Engineer: The target is a ParB/Sulfiredoxin domain-containing protein from Burkholderiales, possibly just one domain of it.

Target sequence: MREERLDPLLVQLVAQGATLEESHRDGRRYTLIAGHQRLPISAVLGVKLEREGHIRPLCRLSSKTLWVASN

Starting antibody Fv: VH: EVQLLESGGGLVQPGGSLRLSCAASGFTFGLYFMSWVRQAPGKGLEWVSTINLFNDKTYDAESVKGRFTISRDNSKNTLYLQMNSLRAEDTAVYYCAKLDVSFADPNSPNGLDPWGQGTLVTVSS VL: QSALTQPRSVSGSPGQSVTISCTGTRSDIEYNDYISWYQQHPGKAPKVIIYDVSYRASGVPDRFSGSKSGNTASLTISGLQAEDEADYYCSARVLVKFLFGGGTKVTVL

Computed backbone of the complex, before any changes:
Amino acid sequence: MREERLDPLLVQLVAQGATLEESHRDGRRYTLIAGHQRLPISAVLGVKLEREGHIRPLCRLSSKTLWVASN
Amino acid sequence: EVQLLESGGGLVQPGGSLRLSCAASGFTFGLYFMSWVRQAPGKGLEWVSTINLFNDKTYDAESVKGRFTISRDNSKNTLYLQMNSLRAEDTAVYYCAKLDVSFADPNSPNGLDPWGQGTLVTVSS
Amino acid sequence: QSALTQPRSVSGSPGQSVTISCTGTRSDIEYNDYISWYQQHPGKAPKVIIYDVSYRASGVPDRFSGSKSGNTASLTISGLQAEDEADYYCSARVLVKFLFGGGTKVTVL
């Protein structure tokens, strides 16, 4: 199993308006919401998106956080 | 098992039109970008077009921009390539390919896998 | 030119090693992790054998290996066998677009 790298395609999808839903229930689980589609995102990549400044929180709830592209 | 089956190839005159189809099975079609790649007889591979998973973005090679239109119908698990204003240099085997990129599966090949068997388009006067 | 440059052909005897080079720009090769190699036997569709520079696809023998140094990616086939006679294409994925090399015919002598 290879080390996960932050794919520029994921960064582009977020920049184009896809949102990220982070669920806190069973550890950190991320889902990319792009139009009508929901794509699973690994915790490693979700954390990297945040650490590298590609996403910002839009709304924080007890069981989840919604993220959008940084301006 | 993932399968991609192209159809719609044939002989067409220069300036003519043709529509290719690619029937997909064995995976959740709407979760993946899809591409067309072509290969002229005796020549190498050339990327043609890619479509995103939600139908609002397409990406075309300069050689086909304005003439070819990639589209998809996720309810029918089918990818299309509408080819207009065909030229002799468009003669090729056209392959449908799945862009196997996953942001959750670290074993994804991050590239074109699998490819269909191809369908031959011949543009000749 | 963003095209990738490959030799037209390479040859080797059974059991020998051959290496196929794939040269491009800094952005297409050196700074791009999404480099793949495709094998194509006559009359067949291409099949990915190496992805992400150096990872073998499922079912691909250990004698196939990939690497990259600077602007050049390389495919090495060690212990060359008759069934390795095919065309080989390198590829660079840039977002959702693909660059391909011109292809290299491997001949087993």
């Amino acid at each position: 199993m290879r080390e996960e790298r932050l794919d520029p395609l994921l960064v582009q999808l977020v920049a184009q308006g896809a949102t990220l839903e982070e669920s806190h229930r069973d550890g950190r689980r991320y889902t990319l919401i792009a139009g009508h589609q929901r794509l699973p995102i690994s915790a490693v990549l979700g954390v990297k998106l945040e650490r590298e400044g590609h996403i910002r929180p839009l709304c924080r709830l007890s069981s989840k956080t919604l993220w959008v592209a940084s301006n | 098992e993932v399968q991609l089956l192209e159809s719609g190839g044939g002989l067409v005159q220069p300036g003519g039109s043709l529509r290719l189809s690619c029937a997909a099975s064995g995976f959740t079609f709407g979760l993946y970008f899809m591409s067309w790649v072509r290969q002229a007889p005796g020549k190498g591979l050339e990327w043609v077009s890619t479509i995103n998973l939600f139908n609002d973005k397409t990406y075309d090679a300069e050689s086909v921009k304005g003439r070819f239109t990639i589209s998809r119908d996720n309810s029918k698990n089918t990818l299309y390539l509408q080819m207009n204003s065909l030229r002799a240099e468009d003669t090729a085997v056209y392959y449908c390919a799945k862009l196997d990129v996953s942001f959750a599966d670290p074993n994804s090949p991050n590239g074109l896998d699998p490819w269909g068997q191809g369908t031959l388009v011949t543009v000749s006067s | 030119q963003s095209a990738l440059t490959q030799p037209r052909s390479v040859s080797g005897s059974p059991g020998q090693s051959v290496t196929i080079s794939c040269t491009g720009t800094r952005s297409d090769i050196e700074y791009n992790d999404y480099i793949s190699w495709y094998q194509q036997h006559p009359g067949k569709a291409p099949k990915v054998i190496i992805y992400d520079v150096s990872y073998r696809a499922s079912g691909v023998p250990d004698r196939f290996s990939g690497s990259k140094s600077g602007n050049t990616a390389s495919l090495t086939i060690s212990g060359l066998q008759a069934e390795d006679e095919a065309d080989y294409y390198c590829s660079a994925r840039v977002l959702v677009k693909f660059l391909f090399g011109g292809g290299t015919k491997v001949t087993v002598l």

Analyst: Every structure and effect on binding here is a computed prediction, not a measurement.

Engineer: What does H:S108A+L:R93L do?

Analyst: It scores far below the starting design, our baseline. H: and L: mark the antibody's heavy and light chains, each numbered sequentially; target residues have no prefix. H:S108 had a backbone hydrogen bond to R2, and L:R93 a salt bridge with D7. The candidate has no reliable placement, and neither substitution can be blamed separately.

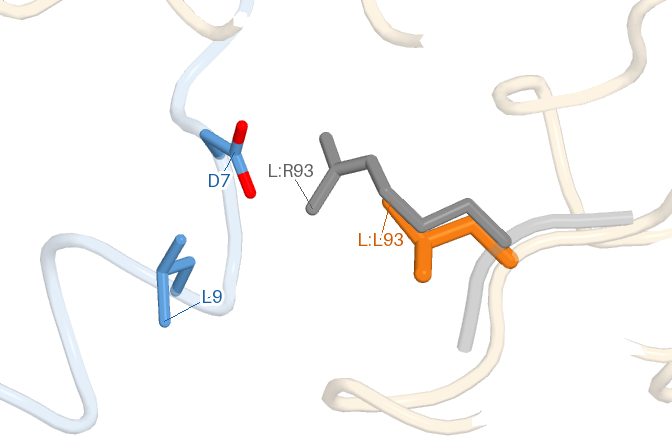
L:R93L near D7 and L9, laid onto the baseline pose, with the old side chain gray, the new orange and target residues blue. In every panel, a dashed line is a polar contact in that particular model; the text follows the consensus of the predictions, so the two can differ.

Engineer: How about H:F33Y in CDR-H1?

Analyst: It scores level with the baseline, which stays. The ring still lies against L9 and now reaches L13, while CDR-H3 loses contacts with I41 and M1.

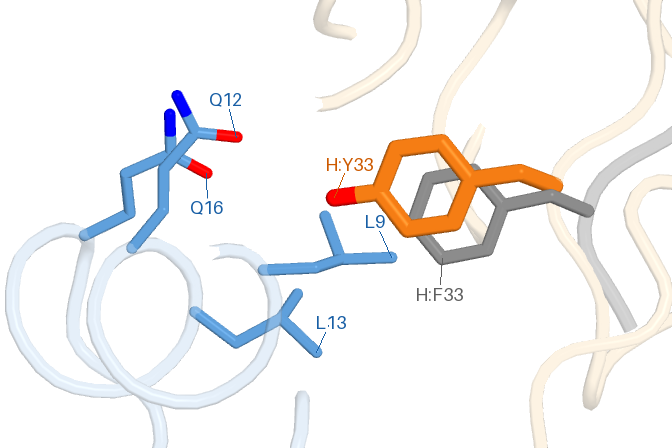
H:F33Y beside L9, Q12, L13 and Q16.

Engineer: And L:I35V in CDR-L1?

Analyst: The modelled interface is essentially unchanged, so we keep isoleucine. Neither side chain steadily contacts the target.

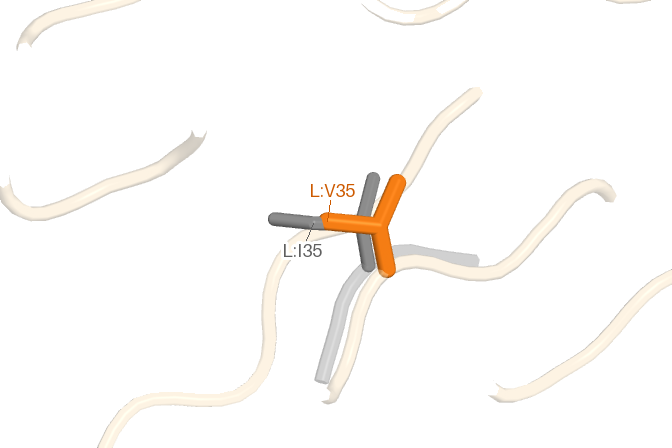
L:I35V, with no target residue close enough to draw.

Engineer: What happens with L:R93Q in CDR-L3?

Analyst: The modelled interaction gets much weaker, and the binding position becomes uncertain. Glutamine is polar but uncharged, so it cannot replace arginine's salt bridge with D7, a likely reason for the drop.

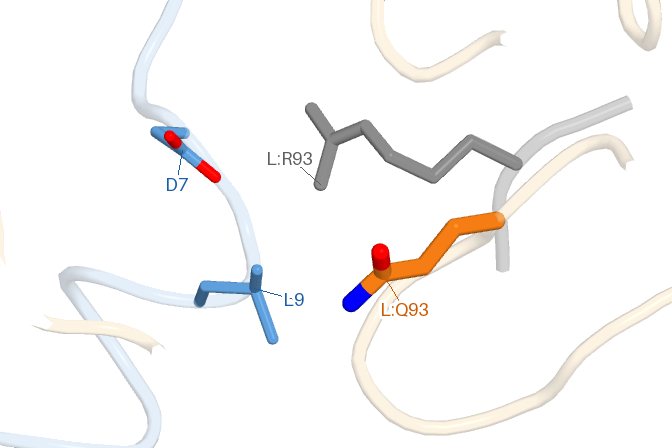
L:R93Q near D7 and L9.

Engineer: What about H:A104P+H:P106G in CDR-H3?

Analyst: That underperforms in silico. H:A104 rested against P40 and I41, while H:P106 touched M1 and E4 and hydrogen-bonded to R2 through the backbone. No dependable arrangement emerges for the candidate. Moving a proline may reshape the loop, but the two effects cannot be separated.

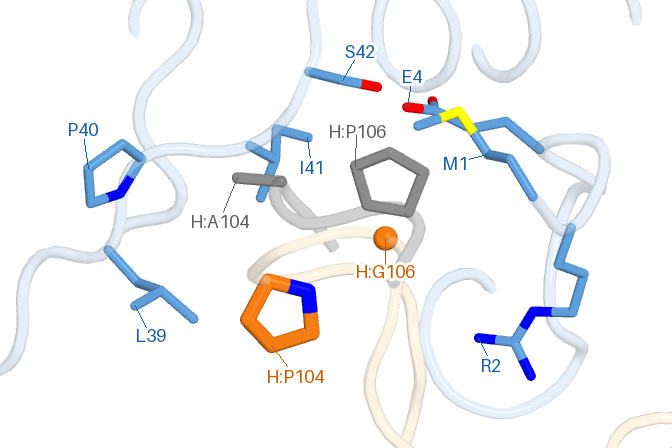
H:A104P+H:P106G near M1, R2, E4, P40 and I41.

Engineer: How does L:V96T in CDR-L3 fare?

Analyst: The modelled interface improves, making this the baseline. Valine sat against L9, whereas the similarly sized, more polar threonine only grazes L9 and Q12. Elsewhere, H:Y59 gains hydrogen bonds to Q12 and Q16 and H:F33 reaches L13, though CDR-H3 loses contacts with I41 and M1. The benefit may come from a shifted fit along this target helix.

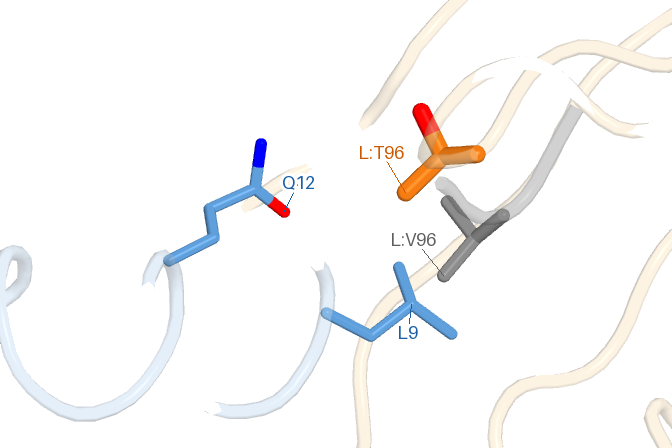
L:V96T beside L9 and Q12.

Engineer: What comes of H:P106Y+L:Y34D?

Analyst: It scores far below the baseline. H:P106 touched E4, while L:Y34 in CDR-L1 hydrogen-bonded to R5 and lay against R5, D7 and P8. The candidate cannot be placed with confidence. Swapping that ring for a negative charge near D7 could hurt, as could a bulky tyrosine replacing proline.

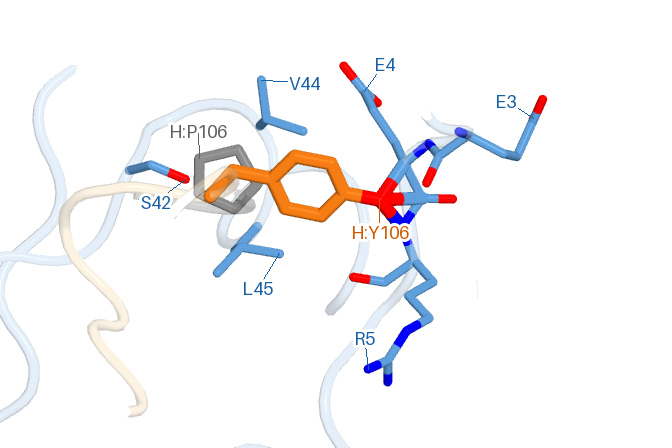
H:P106Y near E3, E4, R5, S42, V44 and L45.

Engineer: And L:R93S?

Analyst: It underperforms badly in silico, with no trustworthy docking. Arginine both paired with D7 and touched L9 in this baseline. Serine, like glutamine, is neutral, which suggests the position needs a positive charge within reach of D7.

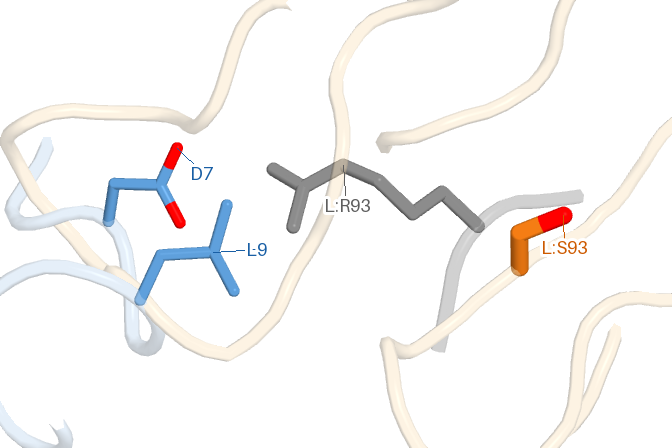
L:R93S near D7 and L9, laid onto the baseline pose.

Engineer: What does H:S102N in CDR-H3 do?

Analyst: The modelled interaction gets stronger, and we carry it forward. Neither residue keeps a contact with the target, and L:R93 loses its touch on L9, so the contacts do not explain the gain.

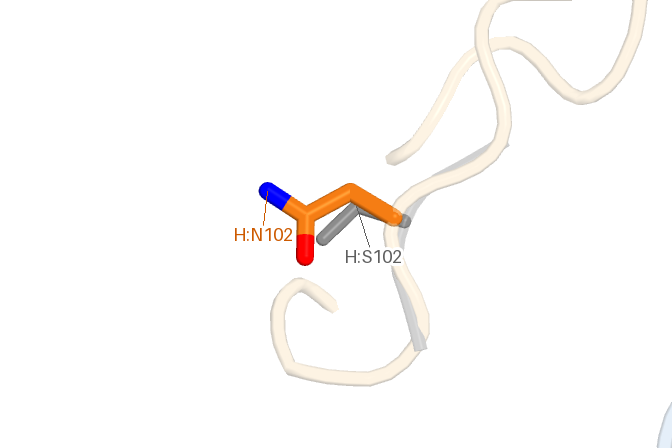
H:S102N, with no target residue close enough to draw.

Engineer: How about its neighbor, with H:F103L?

Analyst: The modelled interface deteriorates sharply. Phenylalanine nestled among D7, L9, L10, L13, I41 and L45, with a backbone-to-backbone hydrogen bond to S42. Leucine reaches only L10 and L39 and loses that bond, while H:L31 lets go of Q37 and H:L53 of L39. This largely hydrophobic pocket seems to need a broad, flat ring.

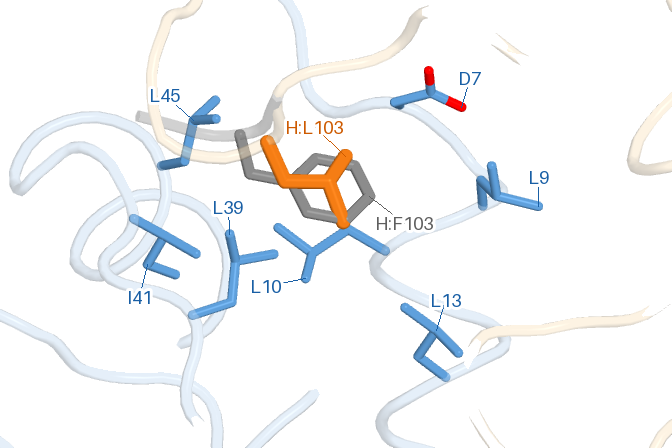
H:F103L among D7, L9, L10, L13, L39, I41 and L45.

Engineer: And H:K57Y+H:F103Y?

Analyst: The pair scores below the baseline. In CDR-H2, H:Y57 keeps lysine's contact with Q16 and adds a hydrogen bond to its backbone. H:Y103 retains the S42 bond and hydrogen-bonds to D7, but loses L9 and L13. Its hydroxyl may suit the greasy pocket poorly, though either substitution could be responsible.

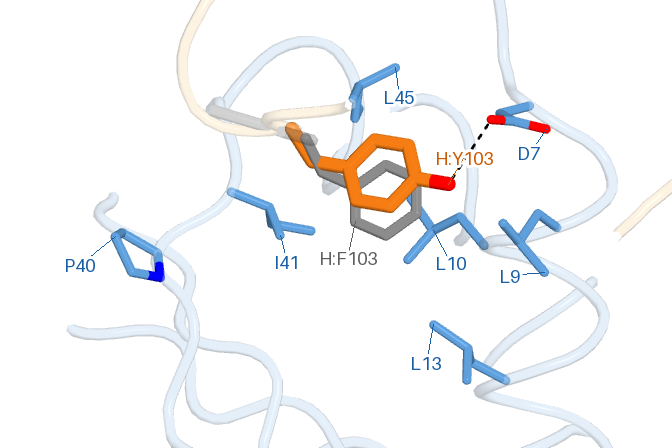
H:F103Y among D7, L9, L10, L13, I41 and L45.

Engineer: What happens with L:D33G in CDR-L1?

Analyst: It performs about the same in silico, so aspartate stays. The salt bridge with R5 disappears, glycine hardly reaching that residue, and H:N107 loses a backbone hydrogen bond to R2. Apparently this salt bridge is dispensable.

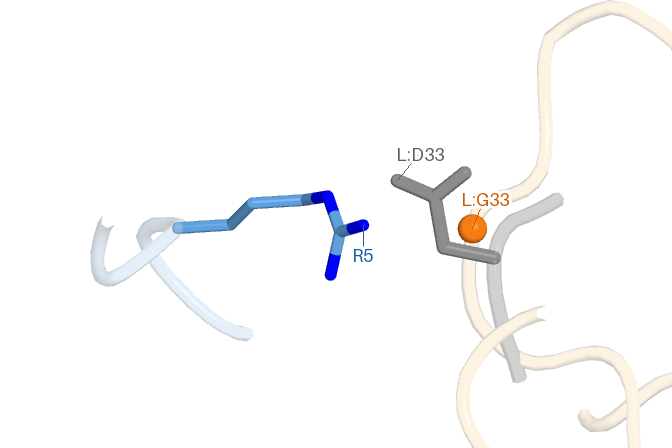
L:D33G beside R5.

Engineer: What about H:N107Y+H:N110H in CDR-H3?

Analyst: The modelled interaction gets weaker. H:Y107 keeps the backbone hydrogen bond to R2 and adds contact with R2 and E4. H:H110 skims R2, R5 and D7, where asparagine skimmed only D7. H:A104 gains a backbone bond to P40, while H:P106 loses one to R2. These contacts offer no clear cause.

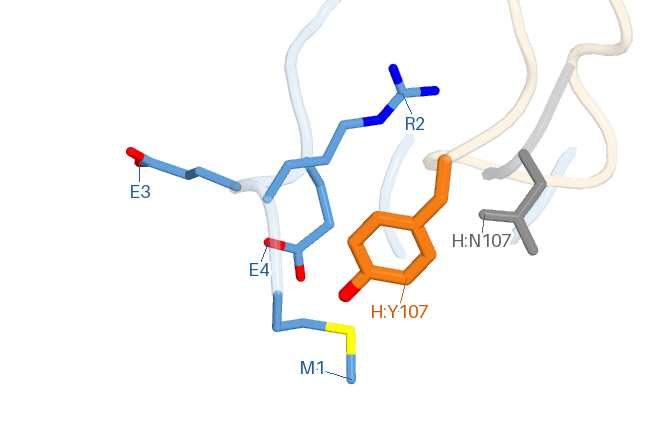
H:N107Y near M1, R2, E3 and E4.

Engineer: How does H:F33Y+H:N52E fare?

Analyst: It outperforms the baseline in silico and replaces it. H:Y33 keeps the contacts with L9 and L13. In CDR-H2, H:E52 gives up asparagine's hydrogen bond to Q16 and merely brushes Q12, L13 and Q16. Meanwhile H:F54 gains L13 and L:R93 regains L9, so closer hydrophobic contact may be the reason. H:F33Y alone was neutral on an earlier baseline, but that cannot tell us whether glutamate suffices or both are needed.

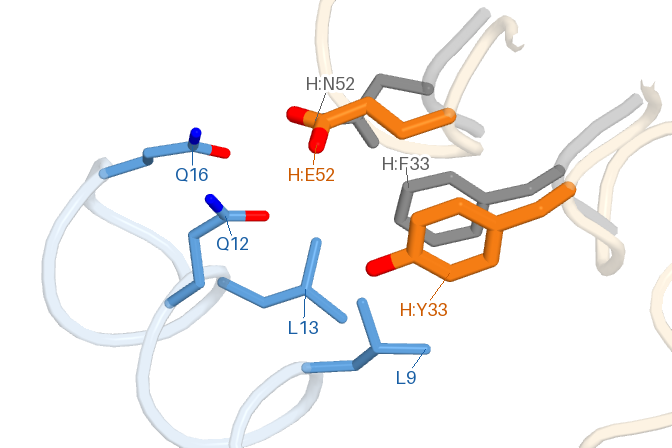
H:F33Y+H:N52E beside L9, Q12, L13 and Q16.

Engineer: And L:Y31D in CDR-L1?

Analyst: It scores on a par with the baseline and is not kept. Neither residue makes lasting contact with the target.

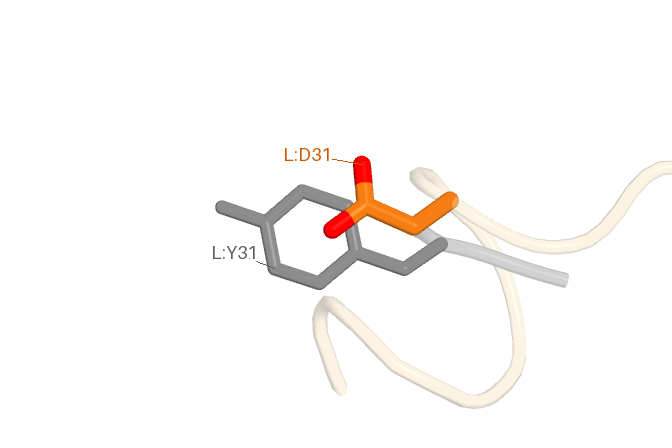
L:Y31D, with no target residue close enough to draw.

Engineer: What does H:G30H in CDR-H1 do?

Analyst: The modelled interface deteriorates. Histidine presses against Q37, which glycine only grazed, but H:L31 loses Q37 and H:L53 loses L13. H:F54 trades Q16 for L32 and Q37. The added bulk may nudge these loops out of a better fit.

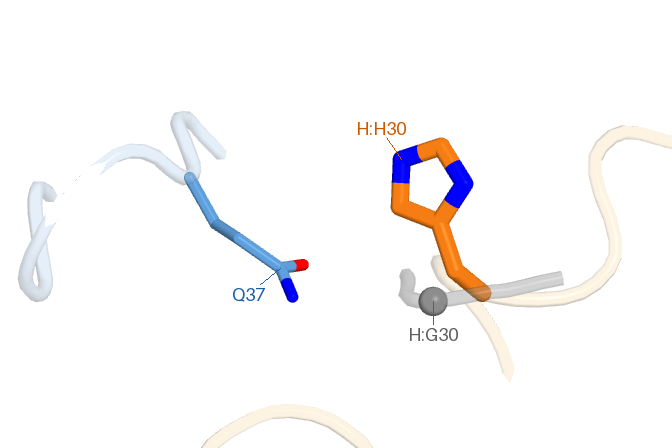
H:G30H beside Q37.

Engineer: How about H:F103V?

Analyst: It scores far below the baseline. Valine touches only L9 and L10, giving up the rest of the pocket and the S42 bond. Other CDR-H3 residues pick up I41, L45 and D7, but CDR-H2 loses L39, Q16 and G17. Like leucine, valine seems unable to fill the ring's space.

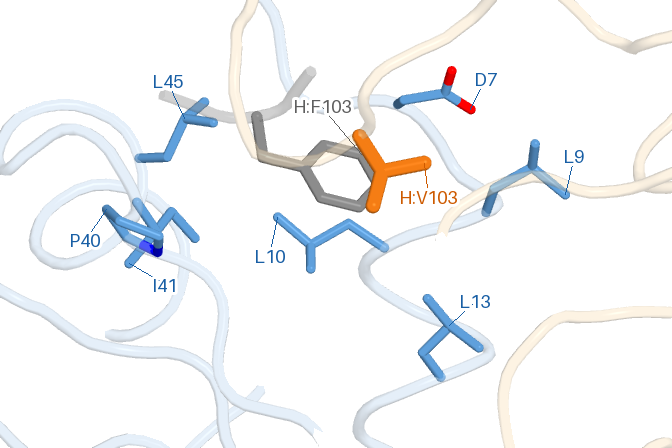
H:F103V among D7, L9, L10, L13, I41 and L45.

Engineer: And H:S108R in CDR-H3?

Analyst: The modelled interaction becomes far weaker, with no credible binding arrangement. Serine only lightly touched R2 in this baseline. A long, positive side chain there might crowd the loop or repel R2.

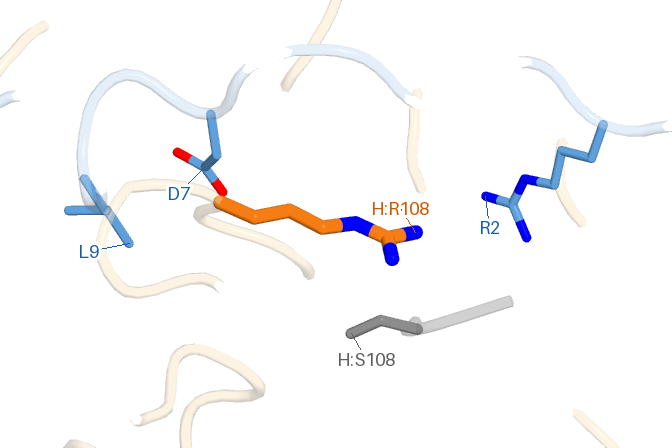
H:S108R near R2, D7 and L9, laid onto the baseline pose.

Engineer: Which design comes out best overall?

Analyst: The one carrying H:F33Y+H:N52E+H:S102N+L:V96T. It scores far above the start, although its predicted interface is only moderately confident.

Final Fv: VH: EVQLLESGGGLVQPGGSLRLSCAASGFTFGLYYMSWVRQAPGKGLEWVSTIELFNDKTYDAESVKGRFTISRDNSKNTLYLQMNSLRAEDTAVYYCAKLDVNFADPNSPNGLDPWGQGTLVTVSS VL: QSALTQPRSVSGSPGQSVTISCTGTRSDIEYNDYISWYQQHPGKAPKVIIYDVSYRASGVPDRFSGSKSGNTASLTISGLQAEDEADYYCSARVLTKFLFGGGTKVTVL

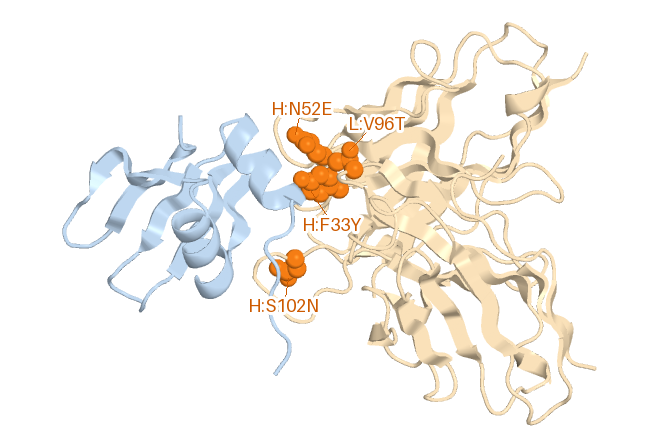
The final complex, with the target pale blue, the binder pale orange and side chains that differ from the start as orange spheres.

Engineer: So what does this target want from a binder?

Analyst: The predictions favor two anchors: phenylalanine at H:103, filling the pocket around L9, L10, L13, I41 and L45 while its backbone bonds to S42, and arginine at L:93, pairing with D7. Around them, hydrophobic and aromatic side chains at H:31, H:33, H:53 and H:54 cover L9, L13, L39 and nearby residues, and H:Y59 hydrogen-bonds to Q16. L:Y34 lies against D7 and P8, and L:D52 pairs with R2 and R5, though neither was varied alone.

The predicted gains come from modest changes around the anchors: threonine at L:96, asparagine at H:102, and H:Y33 together with H:E52. The predictions disfavor aliphatic replacements at H:103, neutral residues at L:93, histidine at H:30 and arginine at H:108, as well as the paired substitutions that disturb H:P106 or H:N107.